# Tuning a nanobody against a TIGR02301 family protein

The target was a TIGR02301 family protein from Hyphomicrobiales.

Target sequence: MAFWLGILPPALSAQDAPYEGKMLRIAEVLGSLHYLRNLCGETSNEWRERMDAIIAAEKPDEAERLRLVSSFNHGYRAFSDNYVRCTPSALAAIDRYMKEGESLSNELISRYGN

Starting nanobody, numbered sequentially along the chain: QVQLVETGGGLVQPGGSLRLSCTASGFTLSNYIMNWVRQAPGKGLEWLSLIGSFGSETSYADSVKGRFTISRDNAKNTLYLQMNSLQPDDTAVYFCARSRDEYISRGLTGLAHWGQGTQVTVSS

Modelled complex:
């Protein structure tokens, strides 16, 4: 219960449309990485666990939280439907998404964590 | 208290069909990713299928794809597995299980709560 601590509710933060779009893209990228990393032999929940860190930091309302979860699952399904083996194409996708995810995450942390 | 209770198992002939039910209590089933898993005699656990917490997102192991269909009835807080074209190697104890969280992940490592299982025997 943090209703009297002077912290603005996440819904006021979520009114920033450029921020919401970047958050949804991060969630999608994390979902794709979660599948592709496990496909290519790196058994890890690291990318899925970054969703917990984002939720803890942003404290989105229920509707925004569900959109973030849905975006993660969309990103996962985008590759799980068509990528059944770890190919050079899958490895290249991992590299690109890791760079995109790091860039977007750093941008948002810098904007809100500082 | 989270509870999952499977029903609908039994003896069926090869080529037959069976529908399993998994009734949830202590939580709202539609808020979670739900799974079916089986264990054949003398073998390890095999993940079979999941259904997402929103929409109709489903995923299947290759061993059952095209023969098994996962579904749910949110009003009854019940998960289903329709099993068609059953063969003797489908003989197993079938479990429903709730995913640890709302993030989709195939396989066994993301499962947190399990039912006690229902026996399915496919035999002439």
């Amino acid at each position: 219960m943090a209703f009297w601590l002077g912290i603005l509710p996440p819904a006021l933060s979520a009114q920033d449309a450029p921020y919401e779009g970047k958050m949804l893209r991060i969630a999608e990228v994390l979902g794709s990485l979660h599948y592709l990393r496990n496909l290519c032999g790196e058994t890890s929940n690291e990318w899925r666990e970054r969703m917990d860190a984002i939720i803890a930091a942003e404290k989105p309302d229920e509707a925004e939280r569900l959109r973030l979860v849905s975006s993660f699952n969309h990103g996962y399904r985008a590759f799980s439907d068509n990528y059944v083996r770890c190919t050079p194409s899958a490895l290249a996708a991992i590299d690109r998404y890791m760079k995109e995810g790091e860039s977007l995450s750093n941008e948002l942390i810098s904007r809100y964590g500082n | 208290q989270v509870q999952l209770v499977e029903t609908g198992g039994g003896l069926v002939q090869p080529g037959g069909s069976l529908r399993l039910s998994c009734t949830a209590s202590g939580f709202t089933l539609s808020n979670y990713i739900m799974n079916w898993v089986r264990q054949a005699p003398g073998k390890g656990l095999e993940w079979l299928s999941l259904i997402g917490s929103f929409g109709s997102e489903t995923s299947y192991a290759d061993s059952v794809k095209g023969r098994f269909t996962i579904s749910r009835d949110n009003a009854k807080n019940t998960l289903y597995l329709q099993m068609n074209s059953l063969q003797p190697d489908d003989t197993a104890v079938y479990f429903c299980a709730r995913s640890r969280d709302e993030y989709i992940s195939r396989g066994l490592t993301g499962l947190a709560h399990w039912g006690q299982g229902t026996q399915v025997t496919v035999s002439s």

All structures and binding effects described here were computed rather than measured.

## The CDR3 loop and target Asn73

The first variant, D101E + E102N + I104M, was predicted to be strongly deleterious. In the starting nanobody, Asp101 and Glu102 formed salt bridges with target Arg48 and Arg65, while Ile104 rested against target Asn73, Tyr76 and Arg77. The variant had no reliable pose, so the lost charge at 102 was only one possible cause. The starting design remained the parent sequence, which only an improvement could replace.

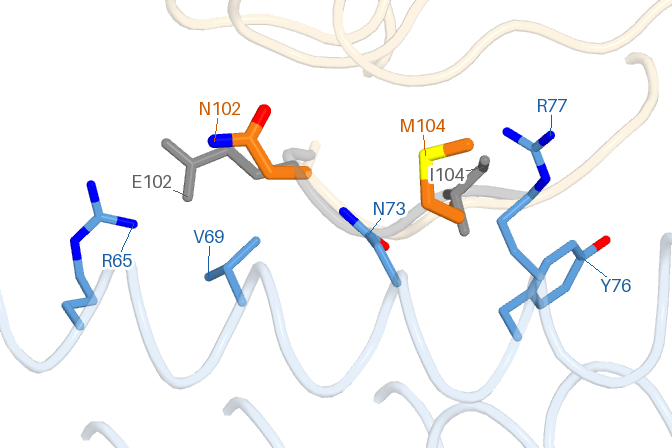
I104M and E102N overlaid on the parent's pose near target Arg65, Asn73 and Tyr76, with old side chains gray, new ones orange and target residues blue. Here and below, any dashes link polar atoms that lie close in one sampled model; a bond that most other predictions lack is treated as absent in the text.

I104N + S105V also sharply reduced predicted binding. One swap put a polar amide where isoleucine had packed, and the other removed the hydroxyl of Ser105, a residue that had hydrogen-bonded to target His34. Either change in polarity could have mattered, but the modelled complex was too uncertain to tell.

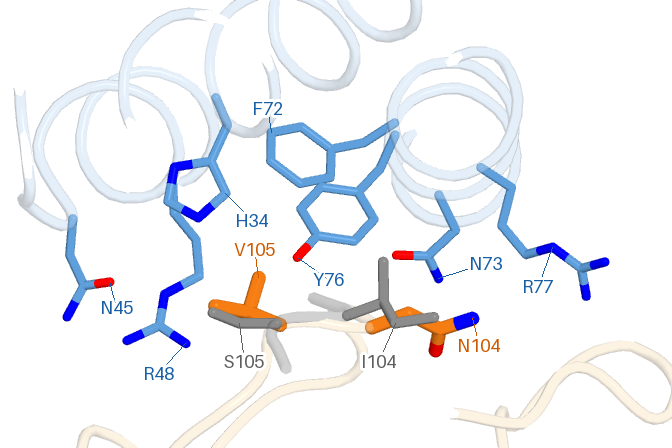
I104N and S105V beside target His34, Asn73, Tyr76 and Arg77.

With S53N + I104A + R106H, predicted binding improved, and this variant became the parent sequence. Ala104 kept the backbone hydrogen bond to target Asn73 but no longer reached Arg77. His106 lay against target Ser80, whereas arginine had engaged Tyr76, and Asn53 grazed target Ser70 and Asn73.

The nanobody also shifted, bringing its Asn31, Ile33 and Leu50 against target Leu66, Asn73 and Arg77, respectively. In exchange, Ser105 lost its bond to target His34, and Asp101 stopped packing against target Arg48. The smaller CDR3 side chains may have let CDR1 and CDR2 settle closer, though no single swap could be credited.

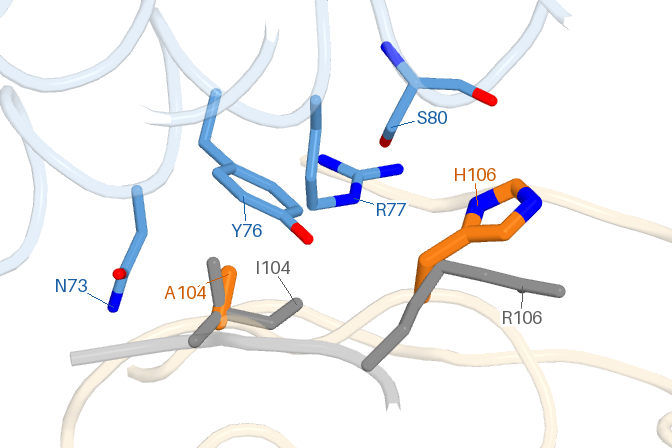
I104A and R106H with target Asn73, Tyr76, Arg77 and Ser80.

## The patch around target Met51, Val69 and Phe72

E57S + Y103V + A104Y greatly reduced predicted binding. The parent's Tyr103 had nestled among target Arg48, Met51, Asp52, Val69 and Phe72, while its Glu57 hydrogen-bonded to target His74 and paired with Arg77. No dependable pose emerged. Valine and serine were plausibly too short for those jobs, and tyrosine may have crowded position 104.

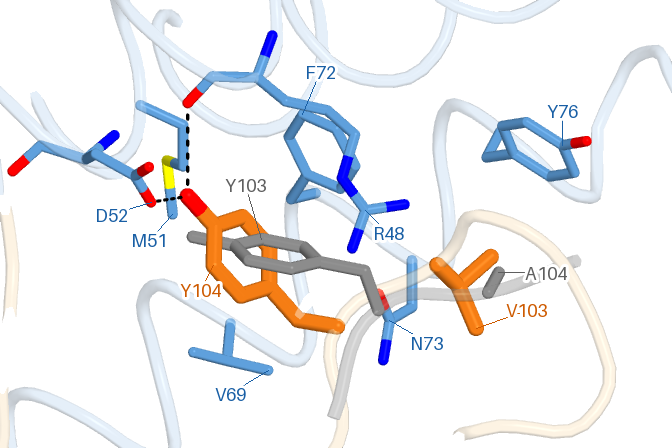
Y103V and A104Y among target Met51, Val69, Phe72, Asn73 and Tyr76.

The combination I33L + E102D + Y103A was predicted to be highly deleterious, and it could not be placed with confidence. Alanine removed the ring that had covered the largely hydrophobic patch. Aspartate kept the charge at 102 but shortened its reach toward target Arg65, and leucine reshaped a side chain that had touched target Asn73.

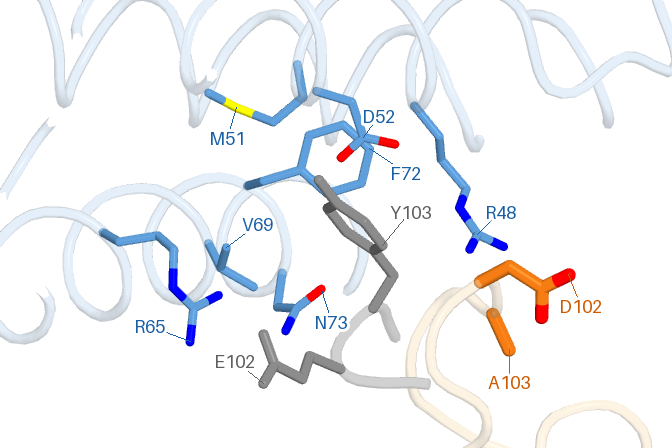
Y103A and E102D overlaid on the parent's pose, near target Met51, Arg65, Val69 and Phe72.

## Side chains facing target Leu66, Tyr76 and Arg77

Predicted binding was essentially unchanged by L50W + T58W + H106F, so these swaps were not kept. Trp50 lay against target Arg77 as leucine had, and position 58 still made no lasting contact. Phe106 traded target Ser80 for Tyr35 and Asn38 and added a backbone hydrogen bond to Tyr76. This region apparently had room for a different ring.

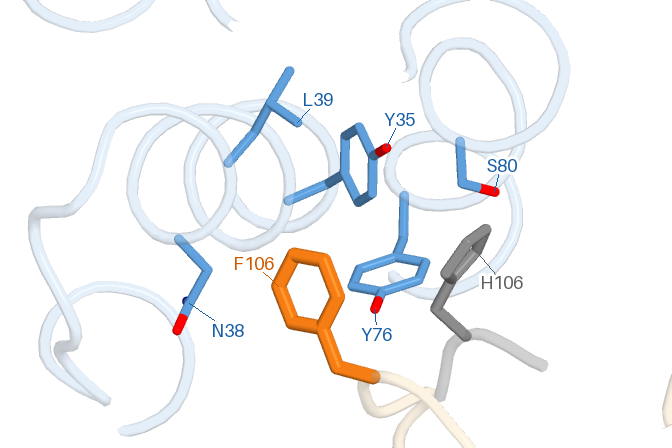
H106F with target Tyr35, Asn38, Tyr76 and Ser80.

F54W + Y103R brought a large reduction in predicted binding and left the pose unresolved. Phe54 had only brushed target Leu66 and Ser70, whereas Tyr103 had been extensively packed. A positive charge in a greasy patch bordered by target Arg48 seemed the likelier problem, although the bulkier tryptophan could have contributed.

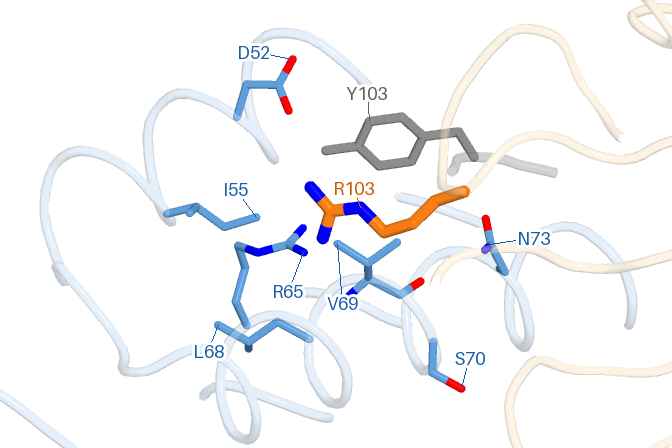
Y103R superimposed on the parent's pose, with target Asp52, Ile55, Arg65 and Val69.

N31M + L50Q + T58W was predicted to be deleterious. Asn31 had packed against target Leu66, but methionine merely skimmed that residue, Glu62 and Arg65. Gln50 likewise kept only a trace of leucine's contact with target Arg77, which Trp58 also just reached. Looser packing at 31 and 50 could explain the decline.

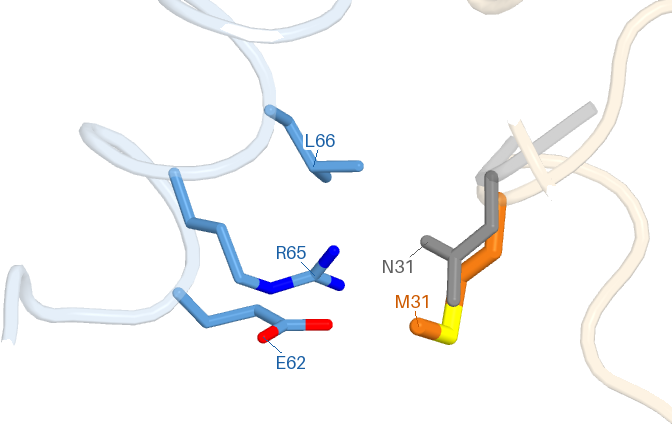
N31M next to target Glu62, Arg65 and Leu66.

The pair F54T + S99G was predicted to be beneficial and joined the parent sequence. Threonine gave up phenylalanine's faint contacts with target Leu66 and Ser70, and position 99 had no steady partner before or after, so direct contacts did not explain the gain. Elsewhere, the nanobody's His106 gained packing against target Tyr35 and a backbone hydrogen bond to Tyr76, while its Tyr103 stopped packing against target Asp52. Glycine may have let CDR3 settle differently.

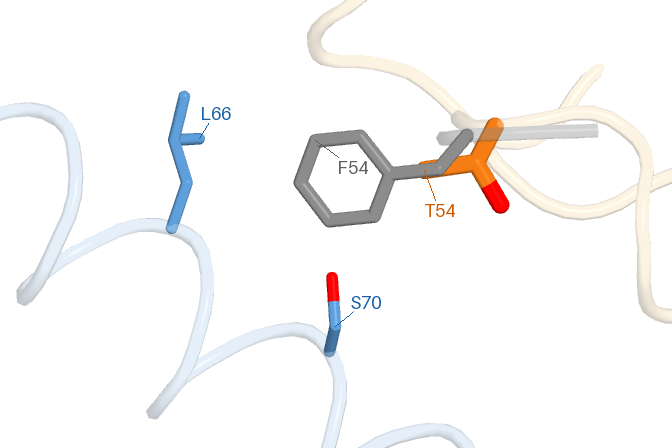
F54T beside target Leu66 and Ser70.

## Charge pairs with target Arg48 and Arg77

Predicted binding fell steeply with L50Y + D101Y + Y103H. Tyr101 could not replace aspartate's salt bridge to target Arg48, His103 offered the hydrophobic patch a smaller, more polar ring, and Tyr50 added bulk near target Arg77. Without a trustworthy pose, these remained chemical guesses, although the earlier tolerance of Trp50 argued against size alone being the trouble at that position.

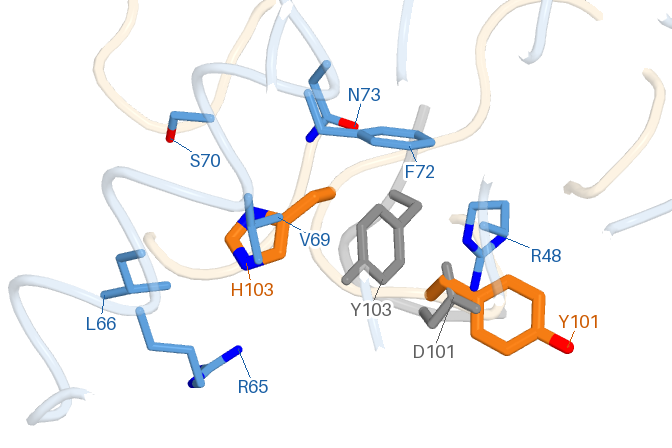
Y103H and D101Y laid over the parent's pose, with target Arg48, Val69 and Phe72.

For L50Q + D101Q + H106L, predicted binding was reduced. Gln101 turned the salt bridge with target Arg48 into a hydrogen bond, and Gln50 again scarcely reached target Arg77. Leu106 held on to target Tyr35 but lost histidine's contacts with Tyr76 and Ser80. The nanobody's Tyr103 regained packing against target Asp52, apparently too little to compensate.

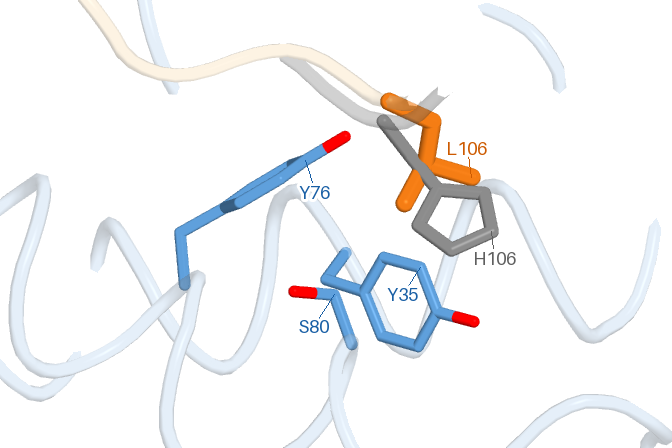
H106L with target Tyr35, Tyr76 and Ser80.

E57T + S105L + H106T was predicted to be severely deleterious, with no convincing placement on the target. Threonine at 57 removed the charge that had paired with target Arg77. In CDR3, leucine enlarged a serine that had lightly touched target Tyr76, and Thr106 lacked the ring that had lain against target Tyr35, Tyr76 and Ser80. Both loops may have suffered at once.

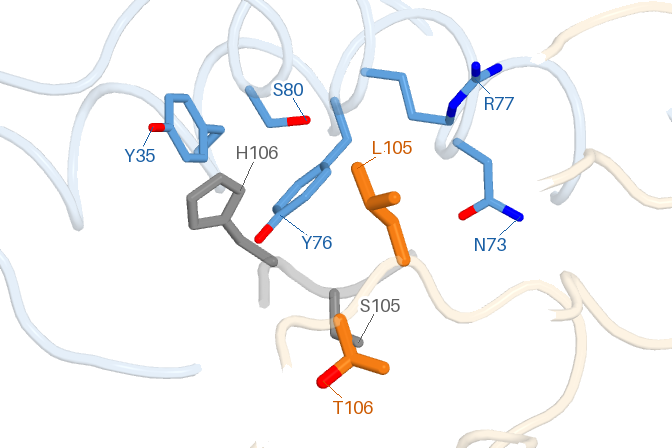
H106T and S105L overlaid on the parent's pose near target Tyr35, Tyr76 and Ser80.

## The rings at nanobody positions 103 and 106

G55E + R100P + Y103F improved predicted binding, and all three swaps were carried forward. Phe103 packed against target Arg48, Met51, Val69 and Phe72 as tyrosine had, suggesting that the lost hydrogen bond to Asp52 was dispensable. Positions 55 and 100 had no persistent target contacts before or after, though proline may have stiffened CDR3.

Elsewhere in the nanobody, Asn53 gained a hydrogen bond to target Asn73, and Ser105 gained a backbone bond to target Tyr76. His106 exchanged packing against target Tyr35 for His34 and lost its backbone bond to Tyr76, while Ala104 stopped packing against target Asn73. The benefit could not be assigned to one swap.

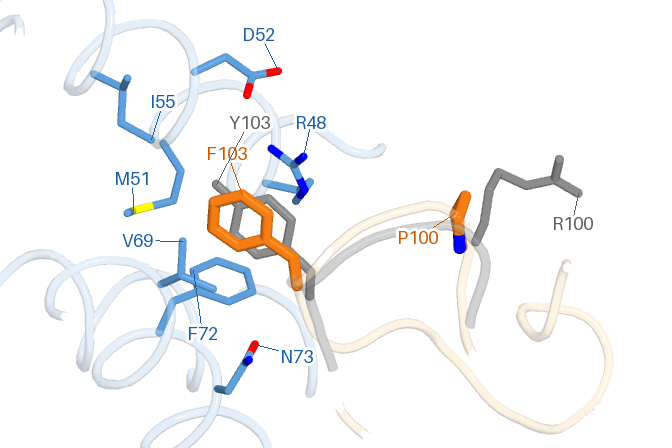
Y103F and R100P with target Arg48, Met51, Asp52, Val69 and Phe72.

With N53S + F103Y + H106D, predicted binding was greatly reduced and the pose became uncertain. The parent's His106 had hydrogen-bonded to target His34 and Tyr76 and packed against both, as well as Asn38. Ser53 and Tyr103 had been accommodated in the starting design, which made the small, charged Asp106 a natural suspect. Still, Asn53 now had a bond to target Asn73 to lose, so reverting was not necessarily harmless.

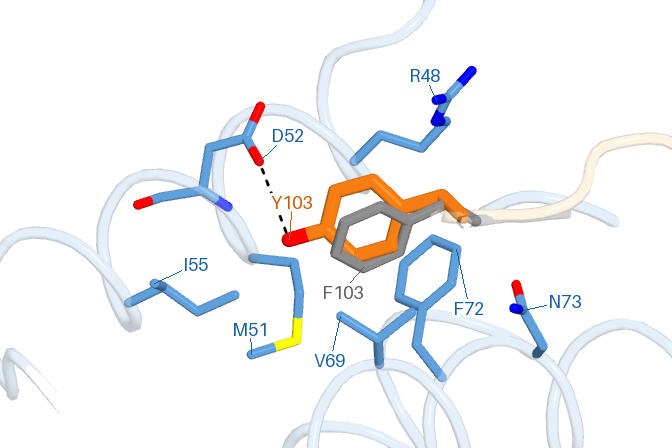
F103Y among target Arg48, Met51, Asp52, Val69 and Phe72.

N53H + F103G + G107A was predicted to be strongly deleterious. Gly103 left no side chain to cover target Met51, Val69 and Phe72, probably a major loss, though there was no reliable structure to confirm it. His53 also replaced a hydrogen-bonding partner of target Asn73, and Ala107 restricted the backbone at a position with no steady contact.

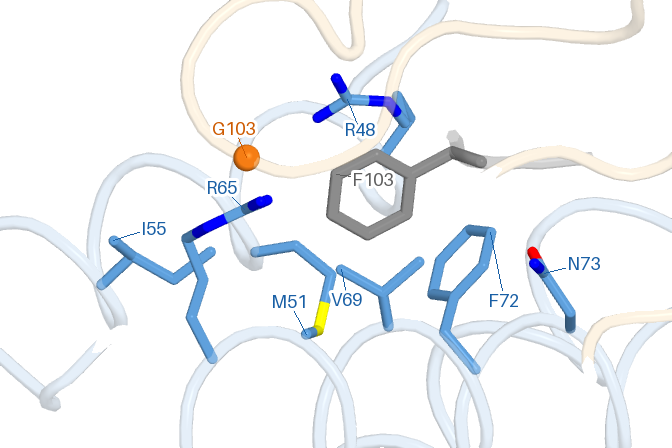
F103G superimposed on the parent's pose beside target Met51, Val69 and Phe72.

## Contacts along the helix from target Arg65 to Asp81

N53H + S105L sharply lowered predicted binding and yielded no credible pose. Asn53 had hydrogen-bonded to target Asn73, and Ser105 had made a backbone bond to target Tyr76. Leucine could in principle keep a backbone bond, so its bulk may have disturbed the loop, or histidine may have fitted poorly at 53.

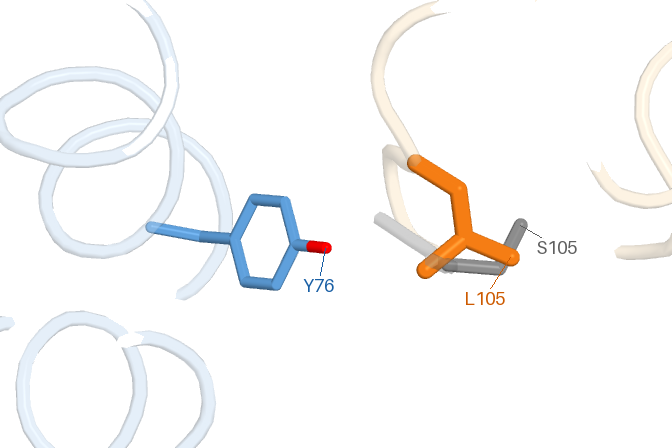
S105L next to target Tyr76.

A large drop in predicted binding followed E57D + E102N + S105T. Aspartate shortened the side chain that had reached target His74 and Arg77, Asn102 removed the charge facing target Arg65, and Thr105 added a branch beside the backbone bond to target Tyr76. The pose was unreliable, but the result suggested that chemically modest swaps could upset these polar contacts.

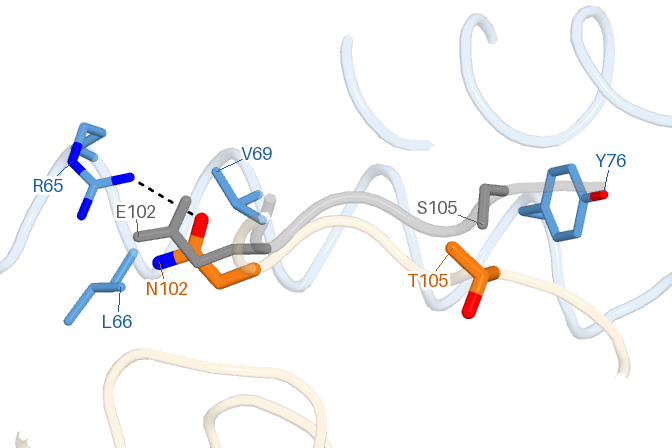
E102N and S105T with target Arg65, Leu66, Val69 and Tyr76.

S59Y + E102W + H106Y was predicted to be highly deleterious. Ser59 had hydrogen-bonded to target Arg77 and Asp81, Glu102 had paired with target Arg65, and His106 had bonded to target His34 and Tyr76. Larger aromatics probably disrupted that geometry, and tryptophan could not form the salt bridge, but no clear arrangement emerged to separate the effects.

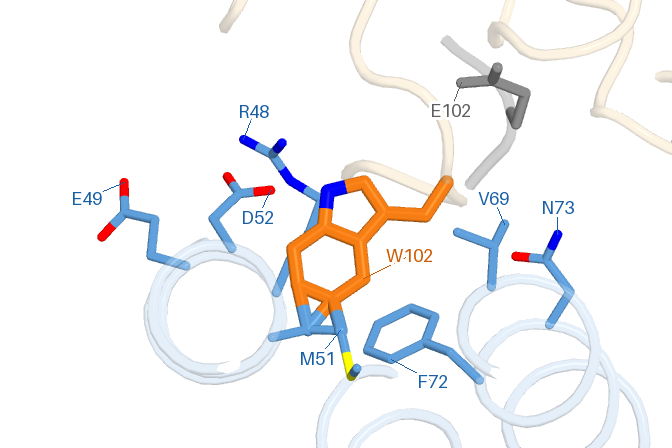
E102W near target Arg48, Met51, Asp52, Val69 and Phe72.

F103D + H106V greatly reduced predicted binding, again without a dependable pose. Aspartate replaced the ring facing target Met51, Val69 and Phe72 with a charge that would be costly to bury. Valine could not reproduce histidine's hydrogen bonds to target His34 and Tyr76.

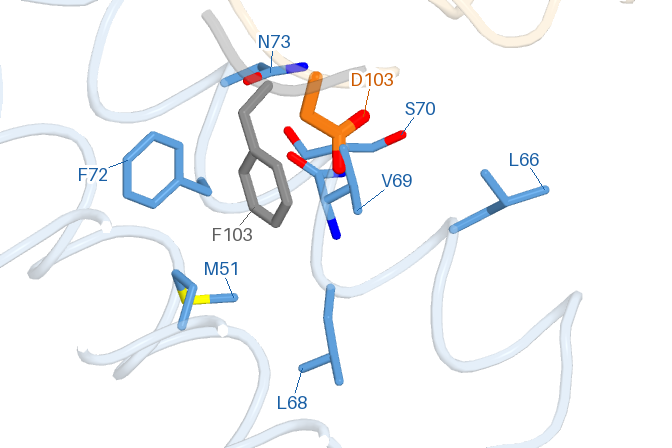
F103D laid over the parent's pose, with target Met51, Val69 and Phe72.

## The whole interface

The best design carried S53N + F54T + G55E + S99G + R100P + Y103F + I104A + R106H. Its predicted binding was greatly improved over the start, and its interface was modelled with confidence.

Final sequence: QVQLVETGGGLVQPGGSLRLSCTASGFTLSNYIMNWVRQAPGKGLEWLSLIGNTESETSYADSVKGRFTISRDNAKNTLYLQMNSLQPDDTAVYFCARGPDEFASHGLTGLAHWGQGTQVTVSS

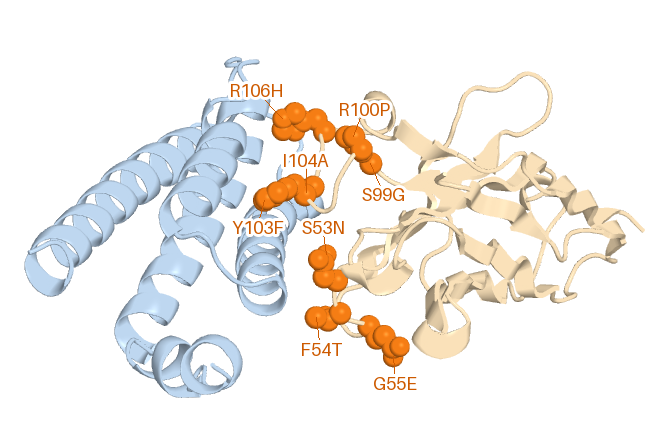
The final complex, with the target pale blue, the nanobody pale orange and side chains that differ from the start as orange spheres.

The predictions favored phenylalanine or tyrosine at nanobody position 103, covering target Met51, Val69 and Phe72. They also favored acidic partners for the target's arginines: Asp101 for Arg48, Glu102 for Arg65 and Glu57 for Arg77. Small Ala104 and Ser105 supplied backbone bonds to target Asn73 and Tyr76, while His106 combined packing and hydrogen bonding at target His34 and Tyr76. Packing from the nanobody's Asn31, Ile33 and Leu50 and hydrogen bonds from its Asn53, Thr58 and Ser59 completed the interface.

Because swaps always came in groups, each preference was an inference. With that caveat, the predictions argued against small or charged residues or histidine at 103, shortening or neutralizing the glutamates at 57 and 102, removing the charge at 101, enlarging Ser105, and placing glutamine at 50 or histidine at 53.